A nanobody against mycobacterial molybdenum cofactor guanylyltransferase

The starting design was a 118-residue nanobody, modelled lying across a loop and a neighbouring helix of molybdenum cofactor guanylyltransferase from Mycobacterium sp. All structures and binding effects described here were predicted, and nothing was measured.

Target sequence: MAAGKPASLAGVVLAGGASPWQGREKAMKQVPGSLAPMTMVEHAVSVVGERCQPVFVVASPGQSLPELPAQVVRDDVRGHGVLSAISRGLHAAAEAGATWAFLCSVDAAVLTVDVIDAVAARAAEVDADIVLPWDGSNHYLAAVYRTELAGQVDDLVAAGERNLPALIDRVDSQRVVISDSRPPADAKPTSGLRSLLGIGR

Starting nanobody: QVQLVEYGGGSVQAGGYLRLSCVASGSTRRPLVMGWYRQAPGKERELVASITSIGMTYYADSVKGRFTISRDNAKNTVYLQMNSLKPEDTAVYYCAASYDSLPDSAYWGQGTQVTVSS

Predicted structure:
Amino acid sequence: MAAGKPASLAGVVLAGGASPWQGREKAMKQVPGSLAPMTMVEHAVSVVGERCQPVFVVASPGQSLPELPAQVVRDDVRGHGVLSAISRGLHAAAEAGATWAFLCSVDAAVLTVDVIDAVAARAAEVDADIVLPWDGSNHYLAAVYRTELAGQVDDLVAAGERNLPALIDRVDSQRVVISDSRPPADAKPTSGLRSLLGIGR
Amino acid sequence: QVQLVEYGGGSVQAGGYLRLSCVASGSTRRPLVMGWYRQAPGKERELVASITSIGMTYYADSVKGRFTISRDNAKNTVYLQMNSLKPEDTAVYYCAASYDSLPDSAYWGQGTQVTVSS
Repeated sequence: MAAGKPASLAGVVLAGGASPWQGREKAMKQVPGSLAPMTMVEHAVSVVGERCQPVFVVASPGQSLPELPAQVVRDDVRGHGVLSAISRGLHAAAEAGATWAFLCSVDAAVLTVDVIDAVAARAAEVDADIVLPWDGSNHYLAAVYRTELAGQVDDLVAAGERNLPALIDRVDSQRVVISDSRPPADAKPTSGLRSLLGIGR
Repeated sequence: QVQLVEYGGGSVQAGGYLRLSCVASGSTRRPLVMGWYRQAPGKERELVASITSIGMTYYADSVKGRFTISRDNAKNTVYLQMNSLKPEDTAVYYCAASYDSLPDSAYWGQGTQVTVSS
């Protein structure tokens, strides 16, 4: 059934990664200074779940995860890089009926609800494949992706590609300038939104 | 300015119950995490329970099975149902809220006294 307007934004949290620091998974690390004793994956699911439904967590085979209010899907083959995990997550989101997914790693530095709002709002305004925040760096692992990209990602993986630049070179990306990733909780919404969206270019 | 106001503290006998509530106001955003901490005289402040806006809950071992945290996102209100109270639960209970995960970004209420007598 086709939606008359965007129904919901699916969420994809990449919990399994080829981390260079061996013997410890980033997803299970505690978030320092949090009011809740959360792991990084729990924090990511909390933030993503504020705006995204359903939420999928893409895990490596056999990866230990806490109980999450999210659907855990597993990447079948270890060592296929981030593109395989992205494909798995975009397929899950597409199968759930979403045309867009907010996709992030558990350690994305810019992961806030305000950033999700900014990239989602921009995605509704432009005809792009990926909409990502930019603060002097591109944050492709904290960005909104068209779920139909899953097929292109599959083709890249089948061709032996493992890393994100291979996908980026083939798709249309749109940046949203973020100059301050977190406004104060009592900040006026228009001032924070202007800074986040880069209004006044 | 963000403000947190606690309600529902008081005195009860051991085995009794109390329900605390806390209302967060002064922001157009809802808190990502709300929770309850407590501090007894001469002790450090400790987590009692916390809850995320999507309903994930965390409890101190000392209160599991006796206390239940819940929240109403429409009202930016967190509740703590405290059952089977023990004298060891006597403390000032503080409401806390965070709108992100960054350190030192939490807002705190003034606290409400809970006293459990034998």

Residues are numbered sequentially along each chain, without an antibody numbering scheme. The target's loop placed L35 among the nanobody's V33, Y37, A96, S98, A106 and W108, with Y37 also hydrogen bonding to its backbone. The nanobody's L32, T52, I54 and M56 lay along the target helix running through E42 to E50. In CDR1, R29 and R30 formed salt bridges with target D114 and E50, respectively. Each design was made from the best so far, the baseline, and compared with it. Replacements always refer to the nanobody.

Design 1. Y58S ranked far worse than the baseline. In CDR2, the tyrosine had packed against target A36, P37, M38 and E42, spanning loop and helix. With serine, no reliable pose was found. Such a short side chain probably could not cover the surface that the ring had.

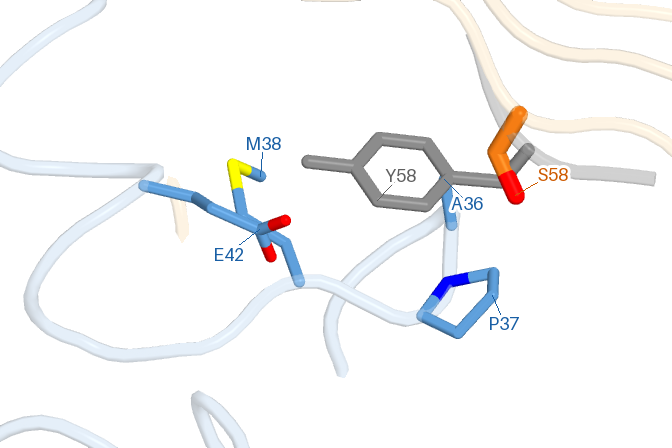
The Y58S site with target A36, P37, M38 and E42, showing the old side chain in gray, the new one in orange and target residues in blue. Each close-up shows one of several predicted models, with close polar atoms joined by dashes; the discussion ignores those that don't recur across predictions.

Design 2. V33F with Y58R gave a much poorer predicted binder, whose placement was uncertain. V33, in CDR1, had rested on target L35, where phenylalanine may have been too bulky. Arginine could in principle pair with target E42, but it lacks the tyrosine's broad ring. Either replacement could have caused the drop.

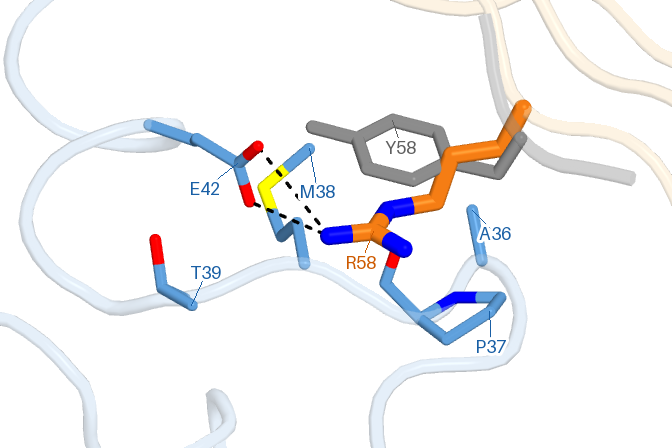
Y58R beside target A36, P37, M38, T39 and E42.

Design 3. S98R was predicted to destabilize the complex severely. This CDR3 serine had sat against target L35, and the arginine variant had no trustworthy pose. A long, charged side chain was presumably hard to accommodate beside an enclosed leucine.

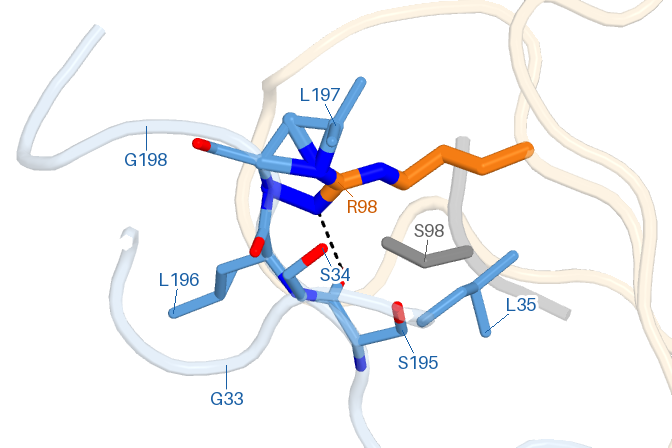
S98R with target G33 to L35 and S195 to G198.

Design 4. R30Y with Y58N ranked far lower and could not be placed with confidence. The pair removed both the positive charge that met target E50 and the ring that covered target A36 to M38. Design 1 suggested that losing the ring could suffice, so the value of the salt bridge remained unknown.

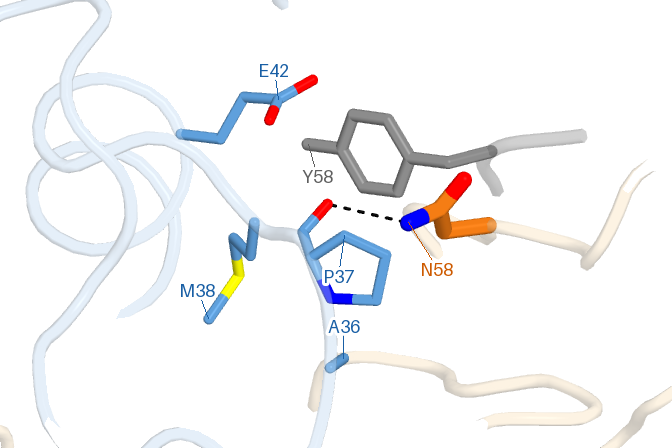
Y58N near target A36, P37, M38 and E42.

Design 5. A106Y was greatly inferior by the score. The CDR3 alanine had contributed its methyl group to the pocket around target L35. No dependable pose emerged with tyrosine, whose ring probably took up space that the target loop needed.

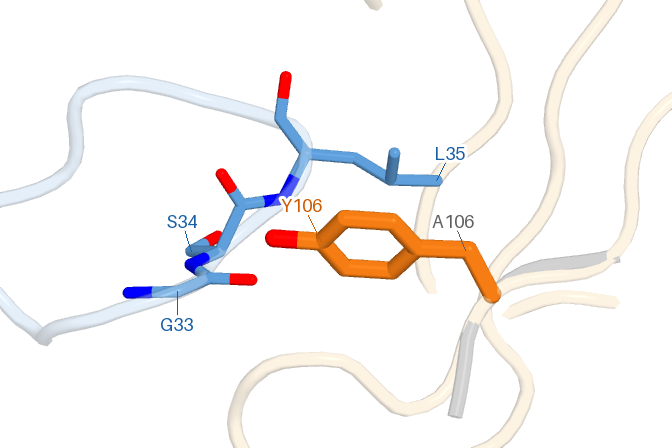
A106Y laid onto the baseline pose, with target G33, S34 and L35.

Design 6. S98F with S105V ranked much worse, leaving the binding mode unresolved. In CDR3, S98 had touched target L35, whereas S105 had no consistent contact. Crowding by phenylalanine was the likelier cause, given what arginine had done at that position, but the two replacements were not separated.

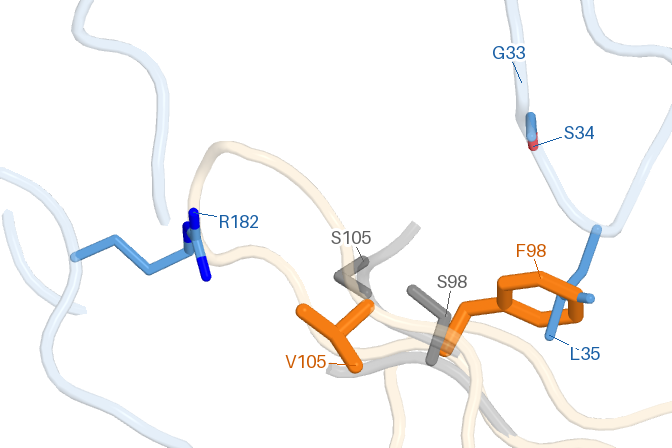
S105V and S98F overlaid on the baseline pose, near target G33, S34, L35 and R182.

Design 7. D100W with Y107W ranked about level with the baseline and was not kept. Both lay in CDR3. D100 had only grazed target R182, and W100 packed against it. Y107 had rested on target A185, whereas W107 hydrogen bonded to the backbone of A187 and packed along A187, K188 and P189. The pose shifted, and the nanobody's S101 lost its packing on target H43. This edge of the interface apparently had room for large rings, but the added contact brought no net predicted benefit.

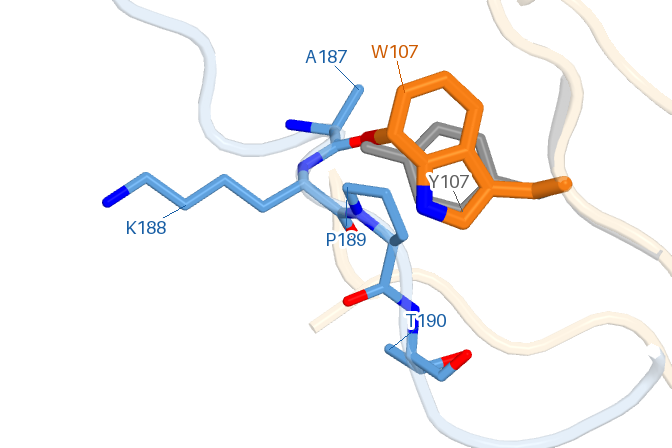
Y107W with target A187, K188, P189 and T190, the old binder laid onto the new pose.

Design 8. With S53E, the nanobody became a far poorer predicted binder. The CDR2 serine had hydrogen bonded to target E50, and the variant yielded no convincing pose. Exchanging a small hydrogen-bond donor for a longer acid probably set two negative charges against each other.

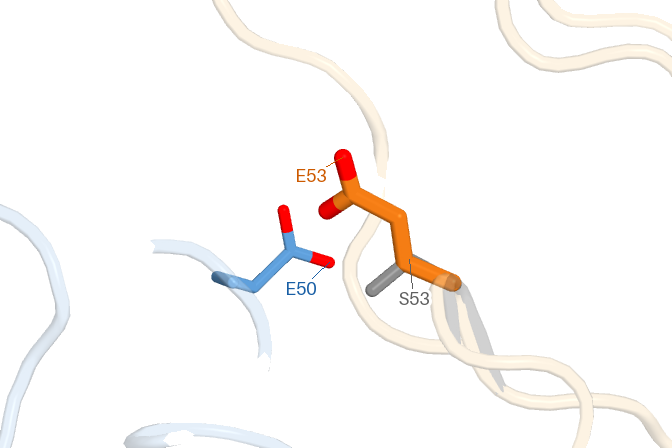
S53E placed on the baseline pose beside target E50.

Design 9. P103I was predicted to stabilize the complex and became the baseline. The CDR3 proline had only brushed target P32 and G33. Isoleucine packed on target G33 and L35 and made a backbone-to-backbone hydrogen bond with G33. Unlike proline, it has an amide hydrogen and leaves the backbone freer, which, with the extra nonpolar contact, plausibly explained the gain. The pose also shifted: the nanobody's R29 gained packing on target V113 but approached the like-charged R51, and its S101 stopped packing on target H43.

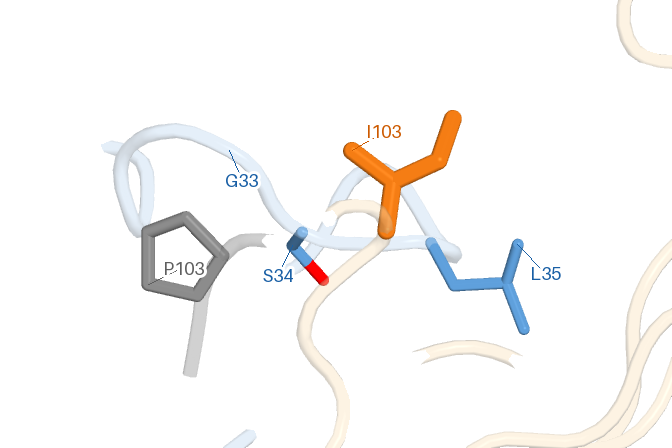
P103I with target G33, S34 and L35, the old binder superposed on the new pose.

Design 10. I54F with I103T ranked far below the new baseline, with no credible pose. I54, in CDR2, had fitted against target V45, S46, G49 and P69, a surface that a rigid ring may have matched poorly. Threonine at 103 could still offer a backbone hydrogen bond, but had less nonpolar surface for target L35. Their separate effects could not be told apart.

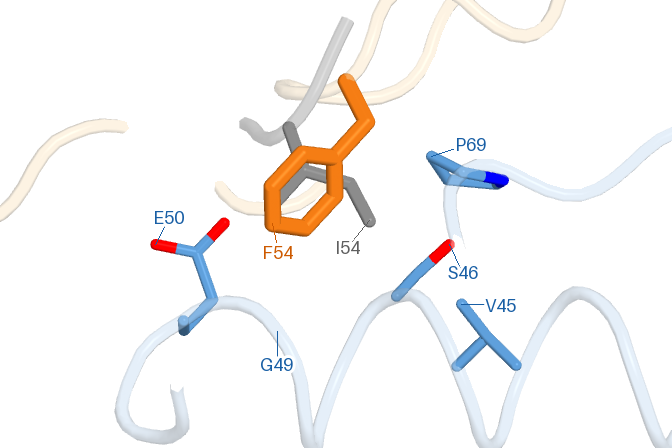
I54F against target V45, S46, G49, E50 and P69.

Design 11. S98T was inferior by the score. Threonine packed on target L35 as serine had, while the nanobody's R29 lost its contact with target V113. The contacts did not clearly explain the decline. Together with the larger losses in the arginine and phenylalanine designs, however, it suggested a site too tight for even one more methyl group.

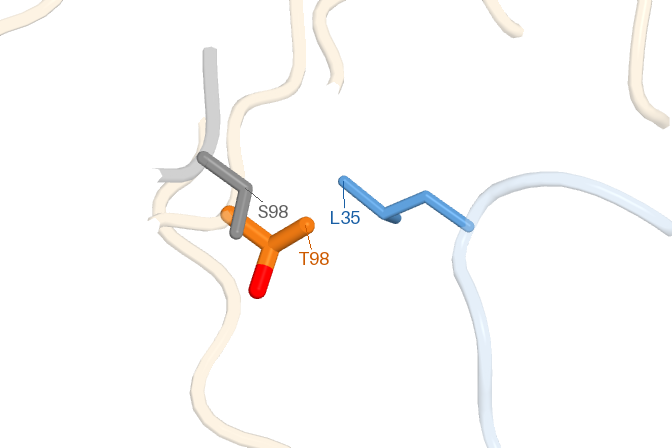
S98T next to target L35.

Design 12. V33W was predicted to destabilize the complex greatly. Tryptophan kept the valine's contact with target L35 and reached A36, but the pose moved. The nanobody's L47 slid from target P37 to A36, its Y58 lost target M38, and its R29 lost target V113. The large ring seemed to gain its contact by displacing the loop from its other partners, consistent with the crowding suspected for V33F.

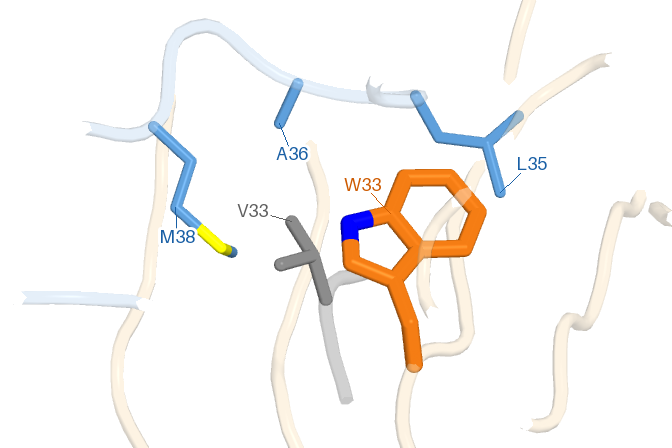
V33W with target L35, A36 and M38.

Design 13. P31F with L102I ranked higher, and both replacements were carried forward. In CDR1, P31 had no steady contact, and F31 only skimmed target E50. In CDR3, L102 had packed on target L193 in the baseline, whereas I102 lightly touched target P32 and G33. The pose shifted, and the nanobody's R29 again lost target V113, so that contact was evidently dispensable. Direct contacts did not account for the gain. A change in loop shape might have, but neither replacement could be credited alone.

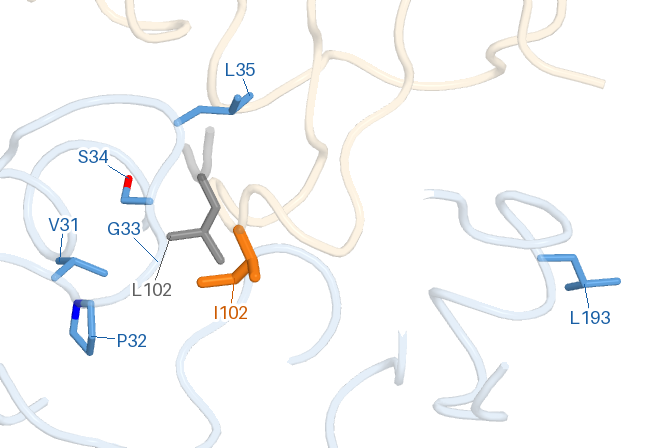
L102I with target V31 to L35 and L193.

Design 14. D104E left the ranking essentially unchanged, and the baseline stood. The CDR3 aspartate had made glancing contact with target K188, and glutamate did the same with P189. Lengthening a peripheral side chain while keeping its charge apparently mattered little.

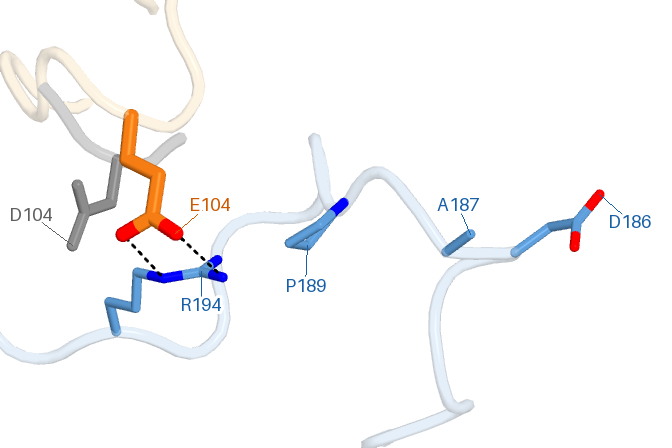
D104E near target D186, A187, P189 and R194.

Design 15. S105R produced a better predicted binder and was kept. The serine had scarcely reached target P189, while the arginine lay close to target R182. Like charges would ordinarily repel, so this contact did not explain the improvement.

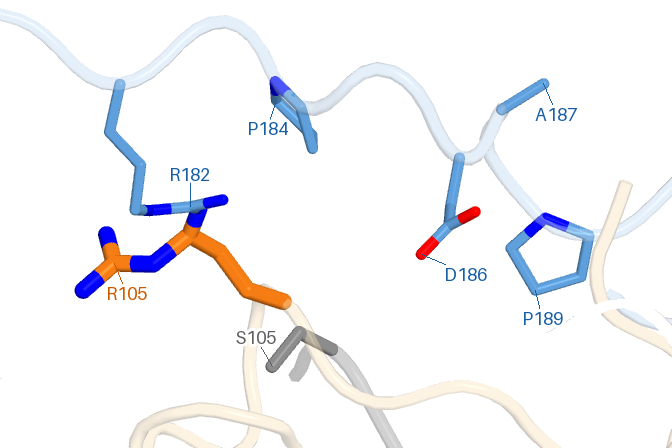
S105R among target R182, P184, D186, A187 and P189.

Design 15 was the best overall. It carried P31F, L102I, P103I and S105R, ranked far better than the start, and had a confidently predicted interface. In that model, the nanobody's D100 formed a salt bridge with target R182, and its S101 hydrogen bonded with target S34 and L35. Framework residues R45, Y94 and W108 packed on the target helix bearing L193, L196 and L197.

Final nanobody: QVQLVEYGGGSVQAGGYLRLSCVASGSTRRFLVMGWYRQAPGKERELVASITSIGMTYYADSVKGRFTISRDNAKNTVYLQMNSLKPEDTAVYYCAASYDSIIDRAYWGQGTQVTVSS

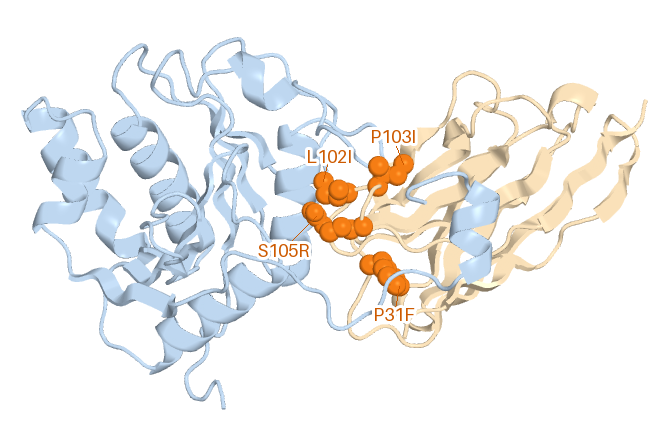
The final complex, with the target in pale blue, the nanobody in pale orange and side chains that differ from the start as orange spheres.

Above all, the predictions favored a close fit around target L35. On the nanobody, that meant compact V33, S98 and A106 beside aromatic Y37 and W108, with nonpolar I103 adding packing and a backbone bond to target G33. Every design that enlarged position 33, 98 or 106 ranked lower. The predictions also favored keeping the Y58 ring over target A36 to M38 and E42, and a small donor at position 53, avoiding an acid opposite target E50. The aliphatic I54 on the helix and the R29 and R30 salt bridges persisted, though none was tested alone. The room for change lay at the margins, in position 31 and CDR3 positions 100, 102 to 105 and 107, where more contact did not by itself mean stronger predicted binding.